# Side-chain changes in a nanobody designed against Actinomadura proline dehydrogenase

The starting design is a 116-residue nanobody (VHH), modelled against a largely helical surface of proline dehydrogenase from Actinomadura. All structures and binding outcomes are computational predictions, made in silico by a model rather than measured.

Target sequence: MSFPWTNLITAGSTLIAALGGASLTALLSGRAESHRLAHERLMNRAHQRTEGYADFLRIAQADARLLGIAGFRFSHGVPDDEEAQKMIDEMSEIVVVFQGACARVEIVGSEAAASAARRVSEAAALVGQRLRISYLSGQPVDLDAGTAEHAELKRTIDQFSQLCRQELADAD

Starting design: QLQLVESGGGLVQAGGSMRLSCAASGTDKPGIMGWHRQAPGKQRELVAKIYDDVTIYDDSVKGRFTISRDNTKNTVYLQMNSLKVEDTAVYYCAATAYRKRELPYWGQGTQVTVSS

Computed backbone of the complex, before any changes:
């Protein structure tokens, strides 16, 4: 059985023409797909940023509430060892979650948001330190200083929230 | 249960420095750790104590003594600088069980003598 060289040449020419047409279609399809993927990446990053900000705000507000409850309790005398240690343990557990939320804002957030989140974290740390000093000393939390530090913590949370709302509005 | 082993101490000239160490061992993890001292004819008094990241000092040693802690070794240190003759005492390590503030365990004591 002889091999039909003329059919092979014709098939080769058709293949080259088809590949040329397929290459143009692939180029145009690749440009459209590239624009679509870029849009999806922008939307995904915006979603992750929004989720990171919301999660941080939720955790920061929960932490501020726990710190406020503990601060009020400790201002009326240091609780007995069991009650005091339970409160300290609860605050230590939320610190781990809070550090994770802060790290997420560092990764997905703007530099301004990351800076605001760090200020929230620093303010919360000062309130927590005052509670541990009270535990160590056996002396109640000073009401004026404790109230001022807790108010500052709430202010930093409000500043973070306001910044995030502004950033998300601007991205529209 | 905790057992406390102090090291350091001895004779030092006024104005000098000394570092005390205390290692905790046993079935319990230490909670609060600290140092007390007893001068001749005096009652035992607090020098410094440490819990987590917070410290408390007696007013007579503030700015001169530093308490620190290595949690990996369950060891507490007392760095004593600008020593005065009035600092002469037996220094005792103290620790509580983890999550307790009361009934500290005590070391055997180490003599610190500051000569003029």
């Amino acid at each position: 059985m002889s091999f039909p060289w003329t059919n092979l040449i014709t098939a080769g020419s058709t293949l080259i023409a088809a590949l040329g047409g397929a290459s143009l279609t692939a180029l145009l399809s690749g440009r459209a797909e590239s624009h679509r993927l870029a849009h999806e990446r922008l939307m995904n990053r915006a979603h992750q940023r929004t989720e990171g900000y919301a999660d941080f705000l939720r955790i920061a507000q929960a932490d501020a509430r726990l710190l406020g409850i503990a601060g009020f309790r400790f201002s009326h005398g240091v609780p007995d060892d069991e009650e005091a240690q339970k409160m300290i343990d609860e605050m230590s557990e939320i610190v781990v979650v809070f550090q994770g939320a802060c790290a997420r804002v560092e990764i997905v957030g703007s530099e301004a948001a990351a800076s605001a989140a760090r200020r929230v974290s620093e303010a919360a740390a000062l309130v927590g330190q005052r509670l541990r000093i009270s535990y160590l000393s056996g002396q109640p939390v000073d009401l004026d200083a404790g109230t001022a530090e807790h108010a500052e913590l709430k202010r930093t949370i409000d500043q973070f929230s306001q910044l995030c709302r502004q950033e998300l509005a601007d991205a529209d | 249960q905790l057992q406390l082993v102090e090291s350091g101490g001895g004779l030092v000239q006024a104005g000098g420095s000394m570092r005390l160490s205390c290692a905790a061992s046993g079935t319990d993890k230490p909670g609060i750790m600290g140092w007390h001292r007893q001068a001749p004819g005096k009652q035992r008094e607090l020098v410094a104590k440490i819990y987590d990241d917070v410290t408390i000092y007696d007013d007579s040693v503030k700015g001169r003594f530093t308490i620190s802690r290595d949690n990996t070794k369950n060891t507490v240190y007392l760095q004593m600088n600008s020593l005065k003759v009035e600092d002469t005492a037996v220094y005792y390590c103290a620790a509580t069980a983890y999550r307790k503030r009361e009934l500290p365990y005590w070391g055997q004591g180490t003599q610190v003598t500051v000569s003029s």

Residues are numbered sequentially along each chain, without an antibody numbering scheme.

The nanobody sits across two neighboring patches. Its CDR2 covers the target helix from Q129 to S137: binder residues K49, Y51, V54 and I56 gather around target L136, joined by I32 of CDR1, while binder D52 and D53 form salt bridges with target R132. CDR3 reaches the other patch, where binder R99 pairs with target D89 and binder R101 with target D81. Each mutant is made from and compared with the baseline, the best design up to that point.

## R101Y

R101Y, in CDR3, is strongly disfavored by the calculation. The arginine forms a salt bridge and a backbone hydrogen bond with target D81, and it also lies against target Y135 and hydrogen-bonds to that residue's backbone. With tyrosine, the model cannot place the nanobody reliably. A bulky, uncharged ring may fit poorly beside the aspartate.

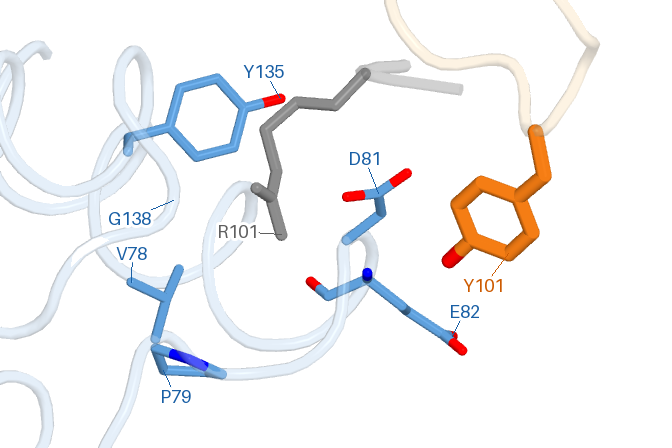
R101Y laid onto the baseline pose near target D81, E82 and Y135, with the old side chain in gray, the new one in orange and target residues in blue. The close-ups each come from a single predicted structure, whose polar contacts are dashed; the text follows the consensus of the predictions, so the two can differ.

## E102Y

By the model, the adjacent change E102Y makes the nanobody much less likely to bind. The glutamate lies close to the like charge of target D81, so removing it could relieve a repulsion. Yet the mutant has no dependable bound arrangement, an outcome the original contacts do not explain.

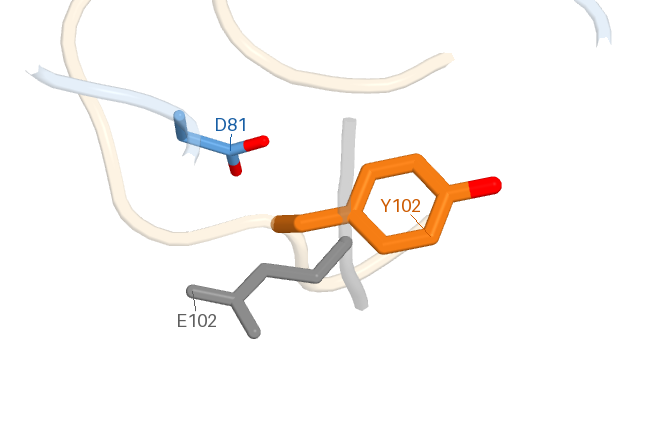
E102Y laid onto the baseline pose, beside target D81.

## V54F + R99S

The calculation weighs heavily against V54F + R99S. In CDR2, V54 nestles among target Q129, R132, I133 and L136, while R99 in CDR3 rests on target Q85 and forms a salt bridge with D89. The mutant's position on the target is uncertain. Phenylalanine may crowd the helix, and serine cannot supply the charge pair, but the two effects cannot be separated.

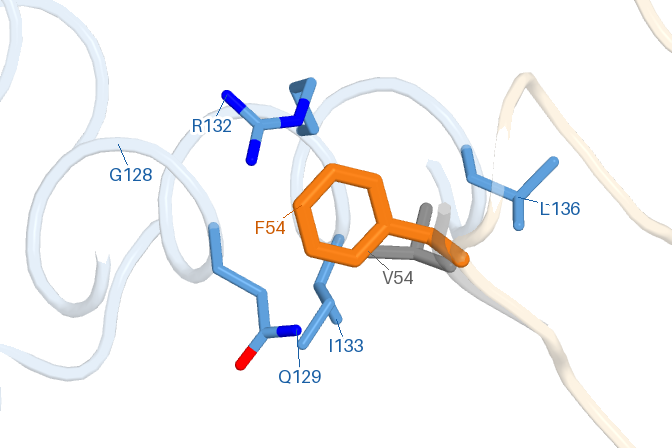
V54F superimposed on the baseline pose, among target Q129, R132, I133 and L136.

## Y51F + D52L

Y51F + D52L, both in CDR2, is favored by the calculation and becomes the baseline. Phenylalanine keeps the tyrosine's contacts with target R132, Y135 and L136 and also reaches I88. Leucine gives up the aspartate's salt bridge but still lies along target R132. A less polar surface plausibly suits these hydrophobic residues and the arginine's aliphatic stem, although neither change can be credited alone.

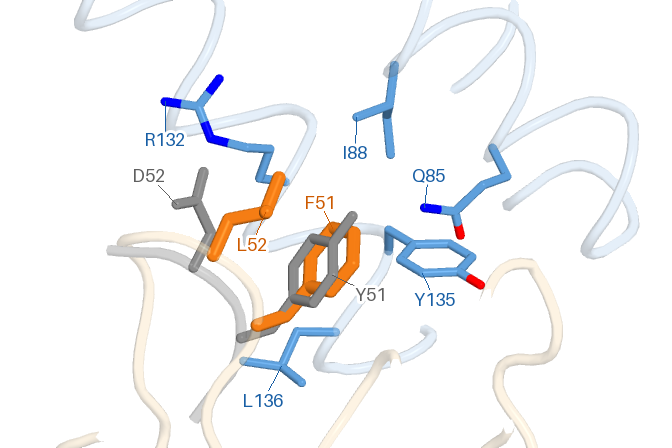
Y51F + D52L with target Q85, I88, R132, Y135 and L136.

## Y98Q

With Y98Q in CDR3, the model finds binding less likely. In the baseline, Y98 leans on target Q85 and hydrogen-bonds to D89, whereas glutamine only grazes Q85. Although glutamine can form hydrogen bonds, it probably lacks the reach and flat surface that let tyrosine engage both residues.

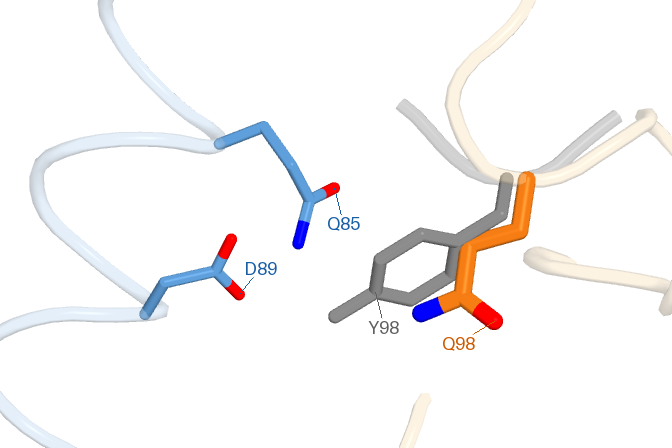
Y98Q beside target Q85 and D89.

## F51Y + K100G

F51Y + K100G, which restores the CDR2 tyrosine and removes a CDR3 side chain, is disfavored by the calculation. The tyrosine keeps target I88, Y135 and L136 but loses R132. Binder K100 has only marginal contact with target D81 and Y135, and glycine merely brushes D81.

Neighboring residues also shift. Binder R101 loses its salt bridge and backbone hydrogen bond to target D81 and its packing against Y135, while binder I32 gains contact with Y135 and the binder R99 backbone bonds to target Q85. Glycine may let the loop rearrange, but the restored hydroxyl could also contribute.

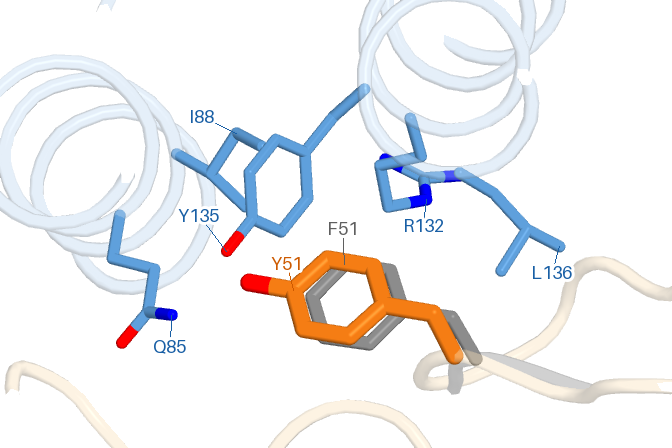
F51Y among target Q85, I88, R132, Y135 and L136.

## R101H

The R101H mutant is more likely to bind, by the model, and the change is carried forward. Histidine gives up the arginine's salt bridge to target D81 and its contact with Y135, instead hydrogen-bonding to D81 and resting against the target loop residue D80. Elsewhere, binder I32 meets target Y135, binder D53 settles against target R132, and the binder R99 backbone bonds to target Q85, while binder F51 leaves R132. A compact polar residue may seat CDR3 better than a long charged one, even beside acidic residues.

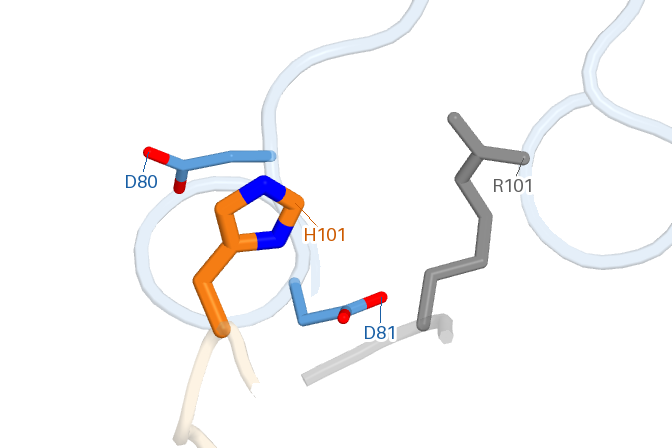
R101H near target D80 and D81, with the previous binder laid onto the new pose.

## G31L + I56Q

G31L + I56Q is disfavored by a wide margin in the calculation. In CDR1, G31 only skims target Q85, and leucine finds no lasting contact. In CDR2, I56 covers target L136 and S137, which glutamine scarcely reaches. Also lost are binder F51's contact with target Q85, binder D53's packing against target R132, and the hydrogen bond from binder Y98 to target D89. A polar amide is probably a poor partner for L136, though replacing the glycine could also distort CDR1.

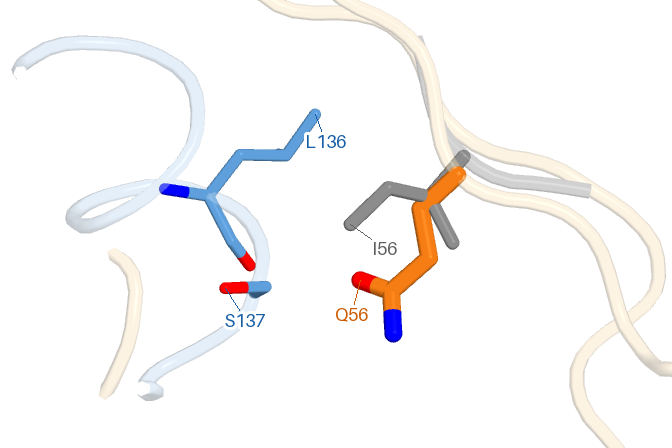
I56Q beside target L136 and S137.

## Y98E

The calculation disfavors Y98E. Like glutamine, glutamate loses the tyrosine's hydrogen bond to target D89 and makes only glancing contact with Q85. Binder F51 also trades target Q85 for R132, and binder D53 no longer lies against R132. Repulsion from D89 is possible, but the neutral replacement also falls short, which suggests that the loss of the phenolic ring matters.

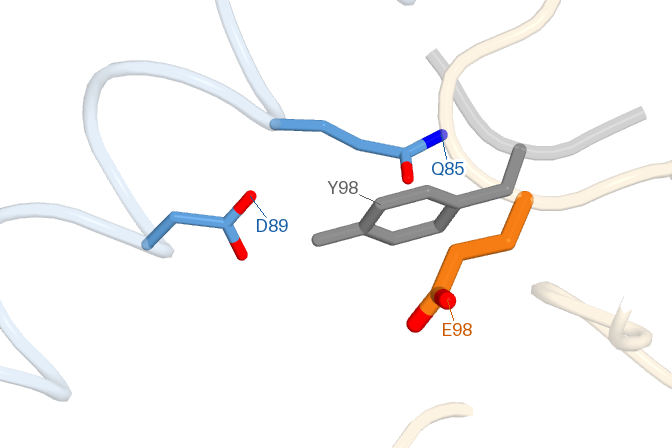
Y98E with target Q85 and D89.

## F51S

Binding becomes far less likely with F51S, according to the model. The phenylalanine spans both patches, touching target Q85 and I88 on one side and Y135 and L136 on the other. Serine leaves the nanobody without a well-defined placement, probably because a small polar group cannot fill this largely hydrophobic space.

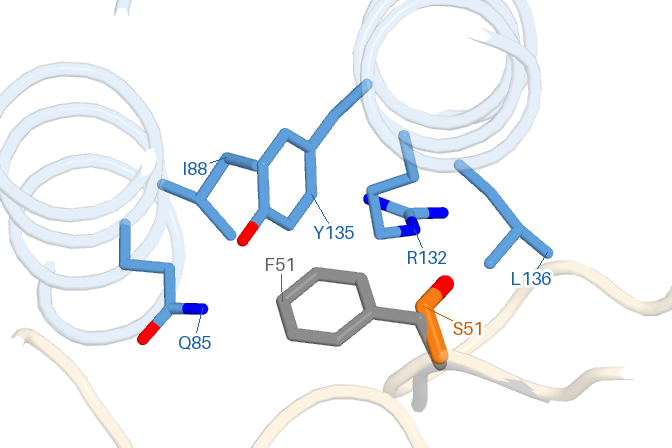
F51S laid onto the baseline pose, with target Q85, I88, R132, Y135 and L136.

## F51V

F51V is also strongly disfavored by the calculation, and no reliable complex emerges. Valine is hydrophobic, but its short, branched side chain presumably cannot stretch from target I88 to L136 as the ring does. Nonpolar character alone therefore appears insufficient.

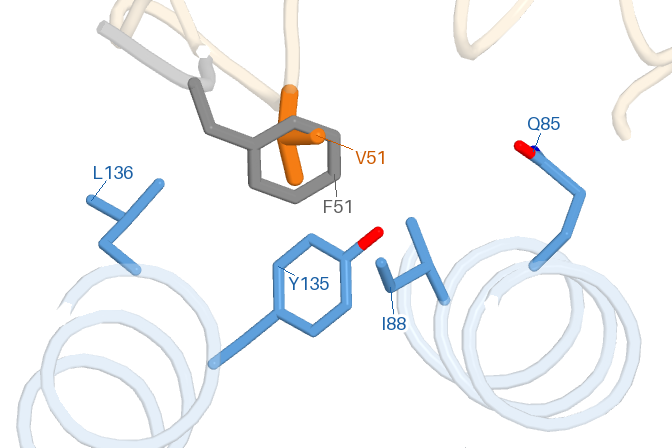
F51V among target Q85, I88, Y135 and L136.

## H101N

The calculation favors H101N, which joins the baseline. Histidine touches target D80 and hydrogen-bonds to D81. Asparagine keeps the D80 contact, adds a hydrogen bond to that residue, and bonds to the target backbone at D81 and E82. Its short amide can both donate and accept hydrogen bonds, which seems well matched to the exposed backbone where the target's loop enters a helix.

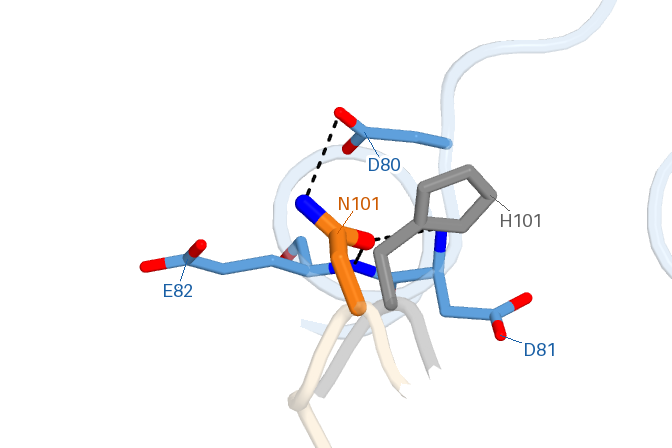
H101N beside target D80, D81 and E82.

## T55M + N101K

By the model, T55M + N101K is less likely to bind than the baseline. Position 55 in CDR2 stays at the fringe of target L136 with either residue. Lysine at 101 lies against target D80 and E82 and forms a salt bridge with D80, but loses the asparagine's bonds to the target backbone. Those bonds may be worth more than the charge pair, although a cost from methionine cannot be excluded.

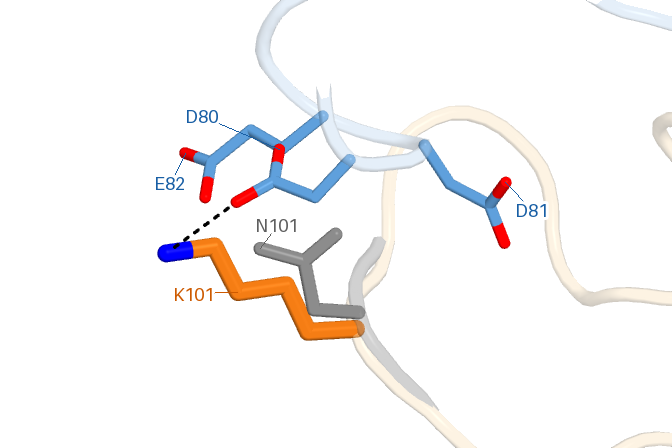
N101K with target D80, D81 and E82.

## I56L + Y98D

I56L + Y98D is heavily disfavored by the calculation. Leucine preserves the isoleucine's contacts with target L136 and S137. Aspartate, however, hardly reaches target Q85 and loses the tyrosine's packing and hydrogen bond with D89. Binder R99 also parts from target K86, and binder N101 from target D80. This loosening of CDR3 may reflect Y98D, which puts a short acidic residue near an acidic patch, but neither change is tested alone.

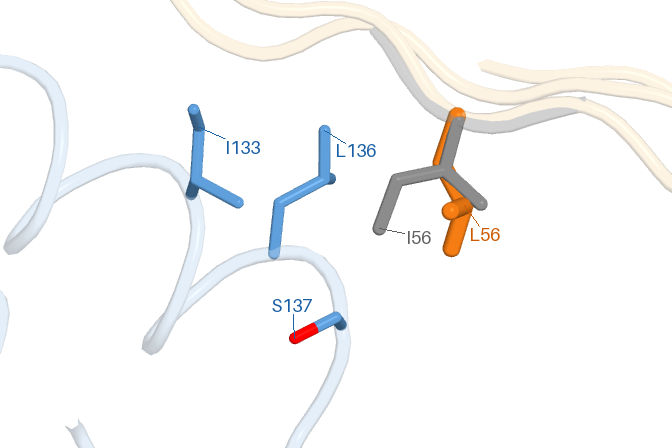
I56L near target I133, L136 and S137.

## F51W

The model makes F51W much less likely to bind. Where phenylalanine fits between target Q85, I88, Y135 and L136, tryptophan yields no trustworthy placement. Its larger ring system may be too bulky. Together with serine and valine, this suggests a narrow range of acceptable sizes.

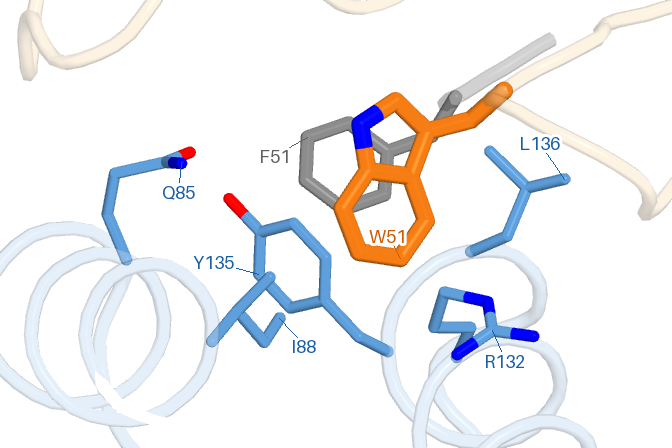
F51W overlaid on the baseline pose, among target Q85, I88, R132, Y135 and L136.

## E102M

E102M is disfavored by the calculation, so the baseline stands. Glutamate and methionine both make only faint contact with target D81, and the contacts do not account for the difference. Since tyrosine also fares poorly here, the glutamate may help maintain the shape of CDR3.

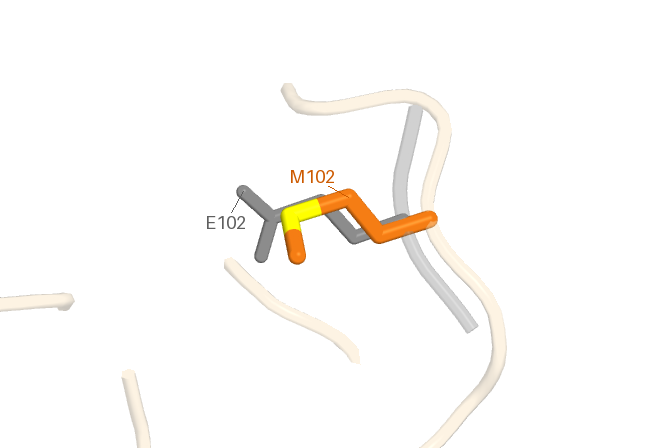
E102M, with no target residue close enough to be drawn.

## The final design and what the target asks of a binder

The best design overall carries Y51F + D52L + R101N relative to the start and is, by the model, far more likely to bind. Its interface is predicted with confidence.

Final design: QLQLVESGGGLVQAGGSMRLSCAASGTDKPGIMGWHRQAPGKQRELVAKIFLDVTIYDDSVKGRFTISRDNTKNTVYLQMNSLKVEDTAVYYCAATAYRKNELPYWGQGTQVTVSS

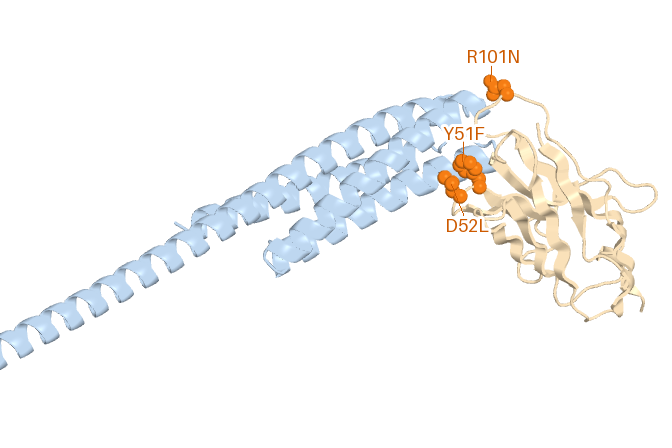
The whole final complex, with the target in pale blue, the binder in pale orange and the side chains that differ from the start as orange spheres.

The predictions favor a hydrophobic cluster around target L136, formed by binder I32, F51, V54 and I56, with binder K49 bonding to the L136 backbone. Position 51 is best served by phenylalanine, whose ring also reaches target Q85, I88 and Y135. Beside it, target R132 accepts a nonpolar neighbor in binder L52 and a charged partner in binder D53.

In CDR3, the predictions favor tyrosine at 98 and arginine at 99 against target Q85 and D89, and a compact, neutral hydrogen-bonding residue at 101, preferably asparagine, against target D80 to E82. Glutamate remains preferred at 102 despite its minimal contact. The calculation argues against small side chains or tryptophan at 51, glutamine or acidic residues at 98, and tyrosine at 101. Less certainly, because the evidence comes from paired changes, it also argues against added bulk at 54, a polar residue at 56, and lysine in place of asparagine at 101.